The target is a MurR/RpiR family transcriptional regulator from Eubacteriales, possibly a single domain of it: MSVNIDLVKKIQILFPRLSKGQKLIAGYIMDNYDKAAFMTAARLGEKVGVSESTVVRFANVLDFEGYPQMQKVLQEMLRTRLTTVQRIELTSDYDDEESILKRVLKADMDNIKVTMGDADLKAFDNAVNSIIEAKHVYIVALRSSRTLADFLSFYLNLIRGNVHTVTHSI

The starting design is a minibinder of 86 residues: SSLSLEDVRSFEDLLSFIESFLDSLDEDGSVVLIIRAPPPSGDDSSGDFSRDRVVNQVFYLRKPGREGKEEVLERLREAFERFVSR

Backbone model:
Amino acid sequence: MSVNIDLVKKIQILFPRLSKGQKLIAGYIMDNYDKAAFMTAARLGEKVGVSESTVVRFANVLDFEGYPQMQKVLQEMLRTRLTTVQRIELTSDYDDEESILKRVLKADMDNIKVTMGDADLKAFDNAVNSIIEAKHVYIVALRSSRTLADFLSFYLNLIRGNVHTVTHSI
Amino acid sequence: SSLSLEDVRSFEDLLSFIESFLDSLDEDGSVVLIIRAPPPSGDDSSGDFSRDRVVNQVFYLRKPGREGKEEVLERLREAFERFVSR
């Protein structure tokens, strides 16, 4: 899954050579890709304070066949979501004056916003009802997810017992 | 033989682990099985498990048995295949 990373890397590599107007476009996209993904070139230019033609040239400088192709890549970024680390790395190269704490908090807010938009409420309700009804709950979580499993197991056991974190197959 | 979850490195390892676990279960009551796993080819040095990079599955088994086990394994395989094909 490197398609979304390709846009981000292109911006990062080319940023020092972008025009003033193109740097404004790049900055807006990195901070607001969820909004930019659904904007026309005219709308994005209006939001940033540059001409539509400047937005089109920005897409061409990044080696896209025009704004529509770049827009599709932005939409793919939203669907696949950048990791928090990847977003921090990109913003640190772009804006050295913003504190790392605020960048992390913004990244976390963006993750929550995407989760709200993509949430499957029926699947969530089904999971909750199943946990309430079951005699036993078993949690299988690989690697770093084990911390989340232990957290969930601890709090579920305060409410209902018979919640187990699985470590061995037998 | 018993598999440790820490030794699971691939999708096939995970399926084998889950199959063995379900085979060993006491079948006298309903079970919820919650599985959170990275993609089969994921870099295990990554600490960021976004929803698109991690398989999250919740299974309810009213009476764990042969049919319930096969359904879990089939749906888990489908989830990993969808993830890999993206």

The site centers on a target strand running from H136 to L142. Around it lie helical residues such as S130, I131, S145 and R146, and a loop from V166 to I170. The binder pairs its first strand with the target's through backbone hydrogen bonds, while its first helix and N-terminal loop rest against the target's loop.

All structures and binding effects here come from computation and would need experiments to confirm them. Each round makes replacements in the reference, the best design so far, which begins as the starting design.

How would binding shift if the binder took on L5M and S30A? It is predicted to weaken sharply. Binder L5, in the N-terminal loop, packs on target V140, L142 and T167 and forms a backbone hydrogen bond with T167. Methionine keeps only the V140 and L142 contacts. Just before the first strand, binder S30 hydrogen bonds to the backbone of target K135 and H136, whereas alanine only packs on target Y138. The pose shifts, and the salt bridge from binder E6 to target R146 breaks. Either replacement could be responsible.

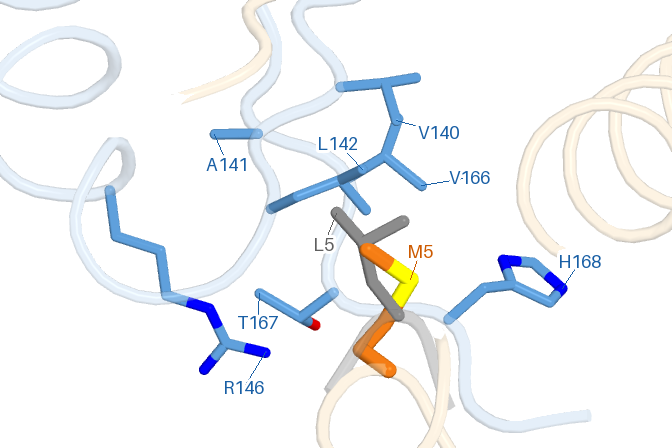
L5M near target V140, L142 and T167, with the old side chain gray, the new one orange and target residues blue. In every panel, a dashed line is a polar contact in that particular model; only those that persist from model to model count as bonds in the text.

Suppose you are deciding whether to order the variant with F17L and I34M: does it bind better or worse than the reference? Much worse, by prediction. Binder F17, in the first helix, covers target V166 through S169, and binder I34, in the paired strand, packs on target V137 and I139. The variant has no reliable pose, so its contacts are unknown. Leucine offers less surface than an aromatic ring, and methionine favors a strand less than isoleucine does, so both are plausible costs.

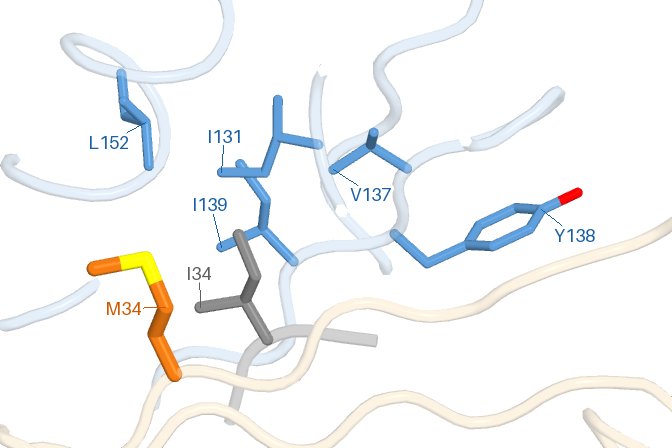
I34M overlaid on the reference pose, near target I131, V137 and I139.

Is binding lost or gained with S4D, G29A, R36P and A37G? Lost, with a large predicted decline. Strand residue R36 of the binder pairs with the backbone of target V140 and L142, hydrogen bonds to S145 and packs on L148. Proline, which has no backbone NH to donate, only packs on target L142. Glycine at 37 gives up alanine's contact with that same leucine. In the binder's loops, position 4 stays marginal and A29 reaches target H136 and Y138. The binder adopts a different pose, perhaps because this end of the strand no longer pairs.

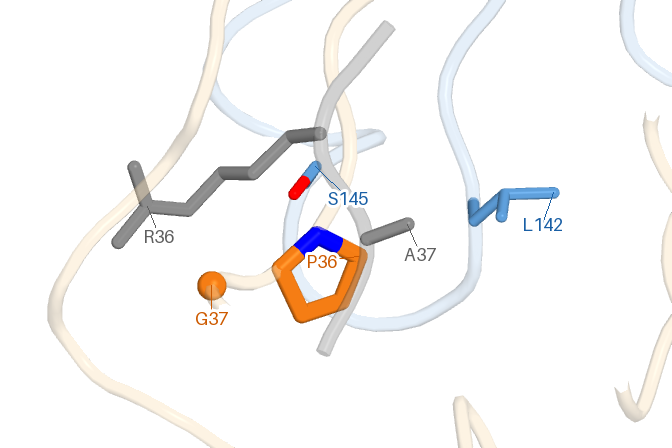
R36P and A37G near target L142 and S145, with the old binder overlaid on the new pose.

Can you say whether S2H, L5N, I34Y and R86V raise binding? They don't; they lower predicted binding a great deal. Binder position 2 leaves target I170, and polar asparagine at 5 holds none of leucine's contacts. Tyrosine at 34 preserves the strand pairing and touches target I139, but loses V137. Position 86, the binder's C-terminus, hardly participates before or after. As the pose shifts, binder L3 lets go of target S169 and binder E6 of target R146, suggesting that a detached N-terminal loop is part of the cost.

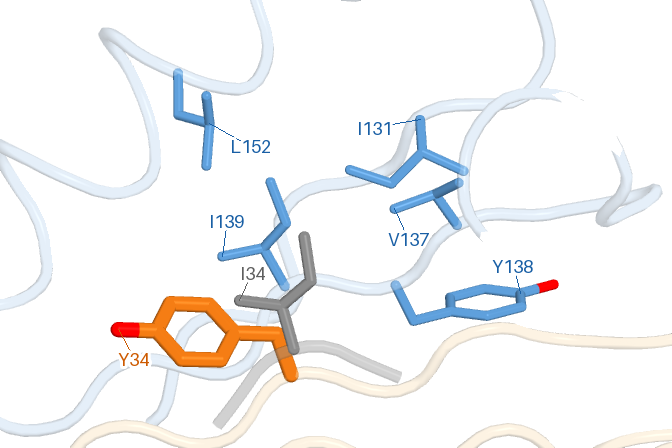
I34Y beside target I131, V137, I139 and L152.

Would S30A and R36P help or hurt the interaction? They are expected to hurt it, though less severely than the replacements in earlier rounds. Binder A30 now pairs with the backbone of target H136 and Y138 instead of K135 and H136. Binder P36 again trades arginine's hydrogen bonds for packing on target L142. In the shifted pose, binder E27 gains a salt bridge with target K135, but binder L3 and L5 lose their backbone bonds to the target's loop. The new salt bridge apparently cannot make up for these losses.

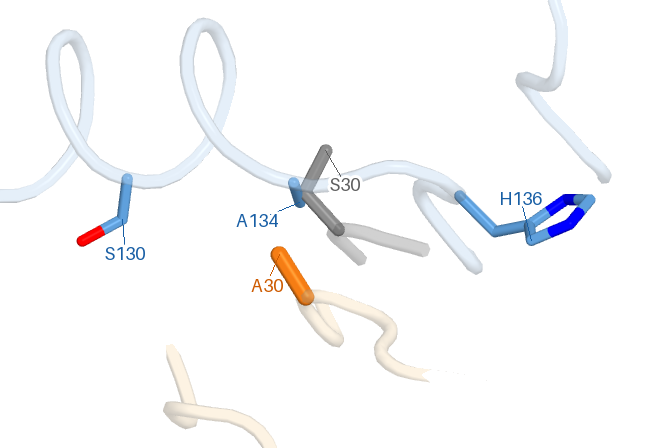
S30A near target S130, A134 and H136, with the old binder overlaid on the new pose.

What would happen to binding if the binder took on V32A, L33V, I34L and R36L? It would likely weaken greatly. All four sit in the paired strand, whose backbone bonds survive. Alanine at 32 no longer reaches target I131 and A134, and valine at 33 only grazes target Y138. Leucine at 34 exchanges target V137 for I131. Leucine at 36 packs on target I139, A141, L148 and A149 but cannot hydrogen bond to S145. The pose shifts, and the links to target S169 from binder L3 and to target R146 from binder E6 disappear. Strand pairing alone seems insufficient.

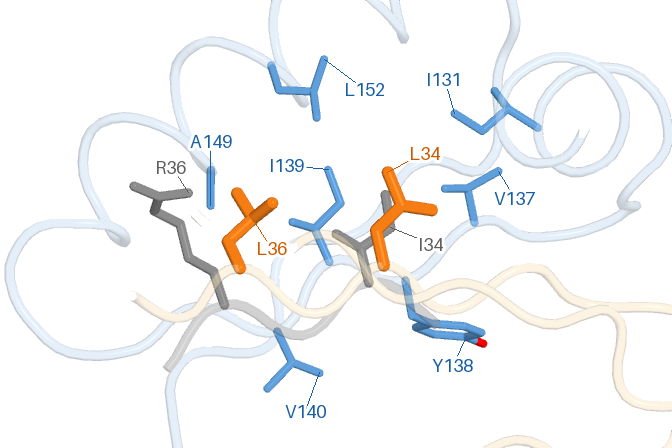
R36L and I34L among target I131, V137, I139, A149 and L152.

If you ordered the variant with L5W, F21S, D48Q and R51N, would it bind better or worse than the reference? Far worse; modelled binding drops steeply. Bulky tryptophan at 5 leaves leucine's spot for target Y138 and H164 through V166. Binder F21, in the first helix, spans target Y138, V166 and S169, while serine keeps only Y138, with a hydrogen bond. Binder loop positions 48 and 51 remain peripheral, although R51N removes a positive charge near target R81. The N-terminal loop rearranges, with binder V8 and R9 finding target H168 while L3 and E6 lose their bonds.

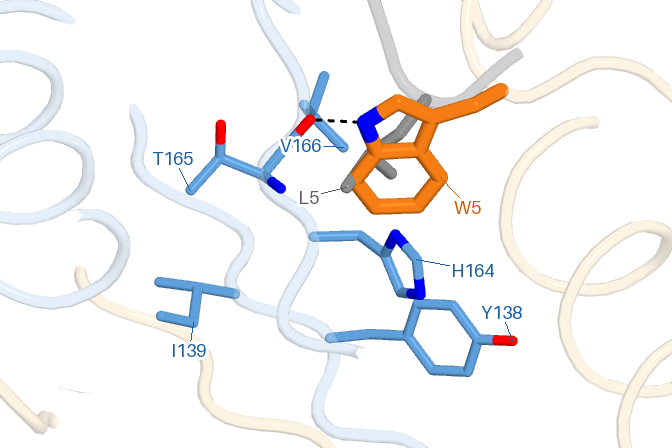
L5W near target Y138, H164, T165 and V166, with the old binder overlaid on the new pose.

Is binding lost or gained with V32Q and R51E? Lost; the computed decline is large. Glutamine at binder position 32 keeps the strand pairing and most of valine's packing, losing target A134. Glutamate at 51 removes the like-charge approach to target R81 but makes no lasting contact. Elsewhere, binder E6 loses its salt bridge, F21 its backbone bond to target S169, and V58 its packing on target A127. A long polar side chain may suit position 32 poorly, but the local contacts do not explain so large a drop.

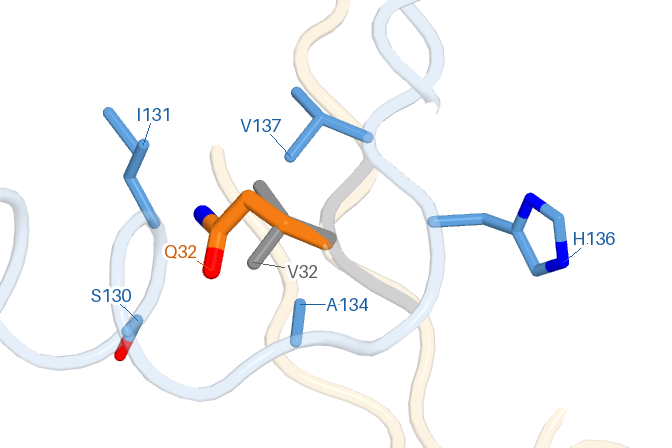
V32Q against target S130, I131, A134 and V137.

Can you say whether S20D, D28N, S50N and R86T raise binding? They don't; predicted binding falls a long way, and no pose can be trusted. In the reference, binder S20 only brushes target S169, while S50 and R86 contribute little or nothing. Binder D28, in the loop before the first strand, forms a salt bridge with target K135 that neutral asparagine cannot reproduce. That makes D28N a suspect, although it is never tested alone.

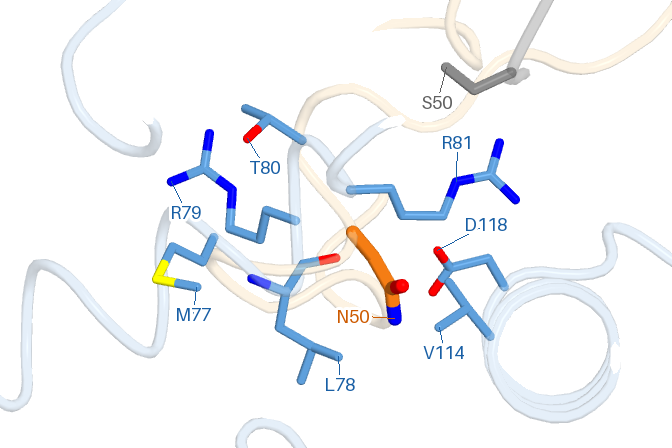
S50N overlaid on the reference pose, near target R79, T80 and R81.

Would F17L and Y60R help or hurt the interaction? They are predicted to hurt it badly, leaving no dependable pose. Binder Y60, in the second strand, lays its ring on target S130 and A134, and arginine would put a flexible, charged side chain there. F17L again removes the ring that covers the target's loop. Both variants carrying F17L fare poorly, which suggests that this ring matters, but each carries a second replacement.

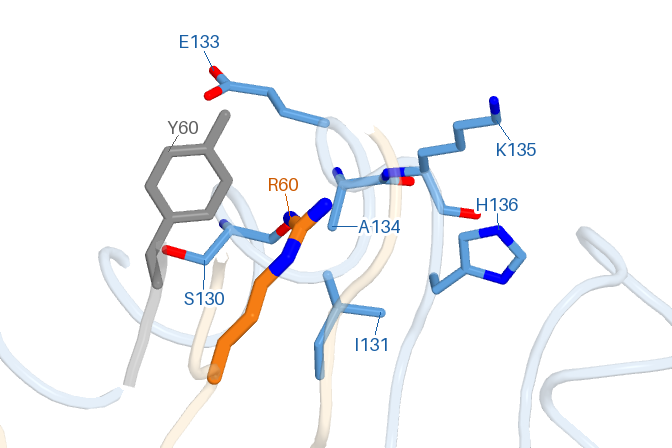
Y60R overlaid on the reference pose, near target S130, E133, A134 and K135.

How would binding shift with S4D, L5F, R36Y and F49I? It would probably weaken a great deal. Binder loop residues S4 and F49 lie at the fringe of the interface. The other two replacements put large rings where binder L5 meets target V140, L142 and T167, and where binder R36 meets target S145 and L148. Crowding is possible, but the variant yields no convincing pose in which to check it.

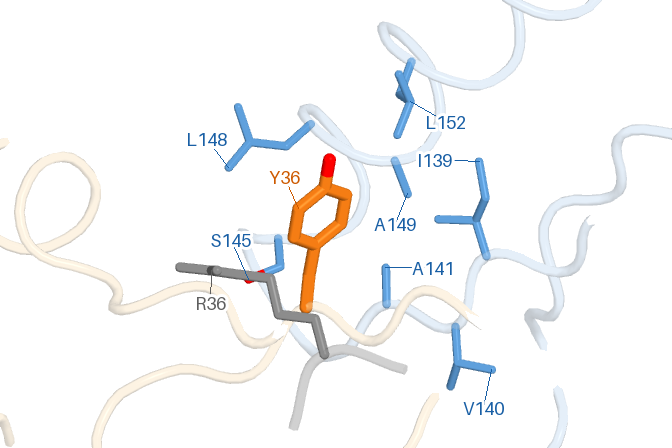
R36Y with target A141, S145, L148 and A149.

Suppose you are weighing an order for the variant with L5V, E27D, V32T and R51D: does it bind better or worse than the reference? Better; predicted binding improves, and this variant becomes the reference. Valine at binder position 5 keeps target L142 and T167, including the backbone bond, and gives up V140, which binder F17 now covers. Threonine at 32 has valine's strand-friendly branched shape. It loses packing on target I131 and A134 but adds a hydrogen bond to the backbone of S130.

Binder loop position 27 makes no lasting contact either way. Aspartate at 51 ends the repulsion with target R81, but so do asparagine and glutamate in variants that fare poorly, so that relief is no guarantee. The gain belongs to the set, and it comes despite binder F21 and S24 losing hydrogen bonds to target S169.

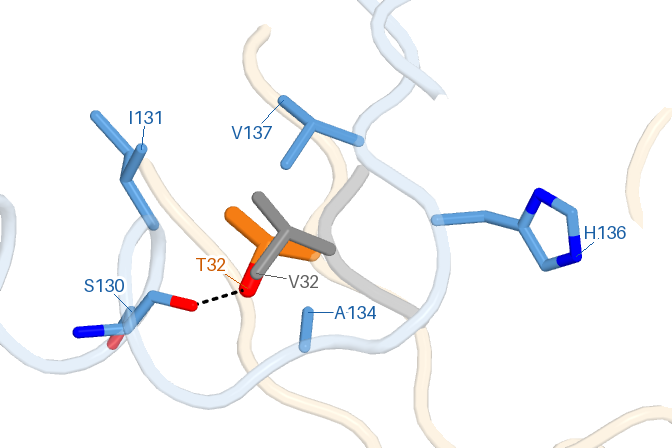
V32T against target S130, I131, A134 and V137.

Is binding lost or gained with F21Y, V31T, I35R and S46A? Lost, heavily so in the prediction, and the pose becomes uncertain. Binder F21 and V31 both pack on target Y138, and each replacement introduces a hydroxyl there. I35R places a charge in the binder's strand near hydrophobic target V140, which isoleucine only skims. Binder loop residue S46 is marginal. Burying polar groups without partners could explain the result.

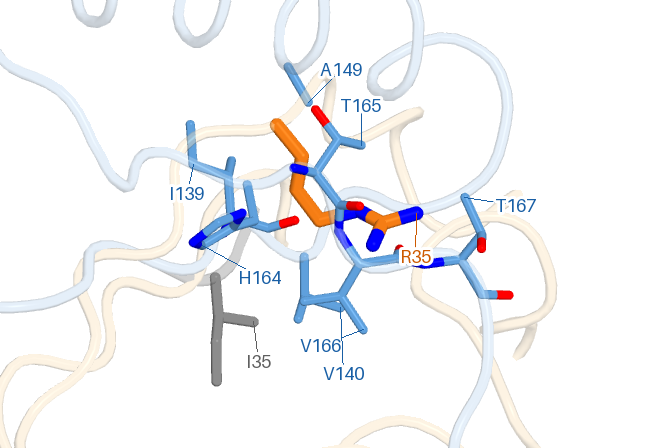
I35R overlaid on the reference pose, near target V140, T165, V166 and T167.

Can you say whether I18V and R53Y raise binding? They do, by prediction, and both are carried into the new reference. Shortening binder I18, in the first helix, removes its packing on target V140. Binder loop residue R53 grazes target T80, R81 and T83, while tyrosine makes no lasting contact. Elsewhere, binder L14 and P38 leave target L142, and binder R9 approaches the like-charged target R143. These contacts do not explain the improvement, though removing a positive charge near target R81 might contribute.

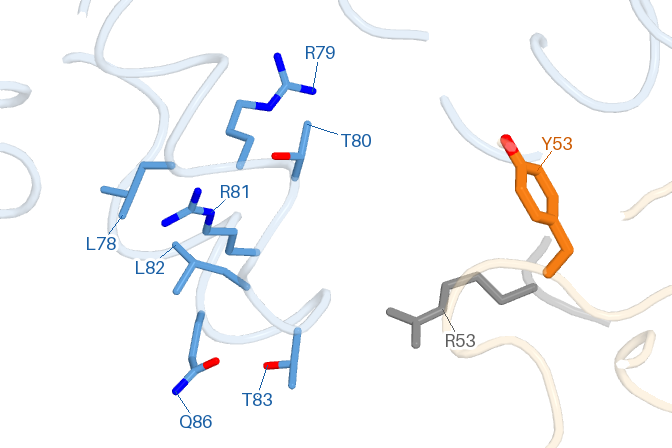
R53Y near target T80, R81 and T83.

Would V8F and F21Y help or hurt the interaction? They are expected to hurt it greatly, and no reliable pose emerges. In the reference, binder V8 in the N-terminal loop packs on target L142 and makes a backbone hydrogen bond to R143, and phenylalanine may be too large there. F21Y again adds a hydroxyl to the ring lying against target Y138, V166 and S169. Neither replacement is isolated.

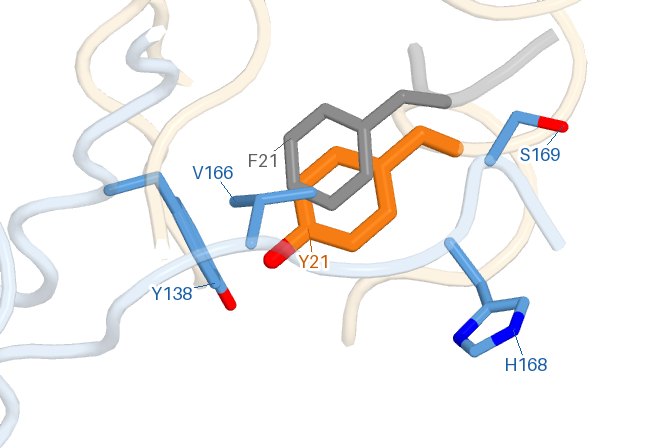
F21Y overlaid on the reference pose, near target Y138, V166, H168 and S169.

The best design overall carries L5V, I18V, E27D, V32T, R51D and R53Y. It is predicted to bind better than the starting design, with a confidently modelled interface: SSLSVEDVRSFEDLLSFVESFLDSLDDDGSVTLIIRAPPPSGDDSSGDFSDDYVVNQVFYLRKPGREGKEEVLERLREAFERFVSR

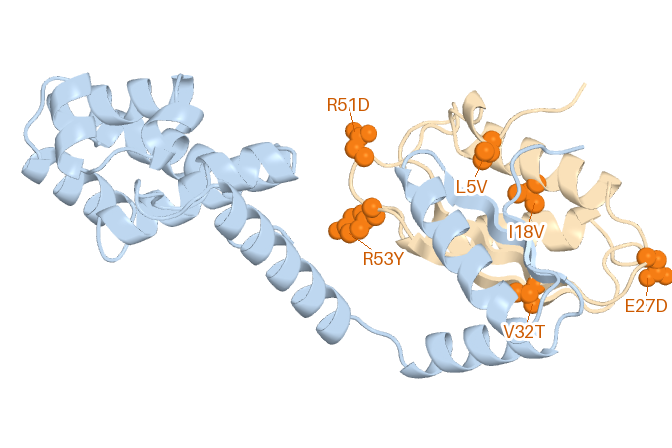
The final complex, with the target pale blue, the binder pale orange and side chains that differ from the start shown as orange spheres.

The predictions favor a binder that pairs its strand with target H136 through L142 while also holding the loop from V166 to I170. Along the binder's strand, they favor serine just ahead of it at 30, hydrophobic residues at 31 and 33 against target Y138, threonine or valine at 32, isoleucine at 34, and arginine at 36 reaching target S145. Phenylalanines at binder positions 17 and 21 cover the target's loop, and tyrosine at 60 rests on target S130 and A134. The N-terminal loop does best with valine or leucine at 5, valine at 8, and L3 bonded to target S169. Acidic binder residues at 6 and 28 pair with target R146 and K135.

The predictions disfavor variants with proline at binder position 36, large rings at 5 or 8, polar replacements at 21, or a basic residue at 35. Both improvements remove an arginine near target R81, so positive charge there may also be worth avoiding. Because every round combines replacements, these preferences are inferences from whole variants.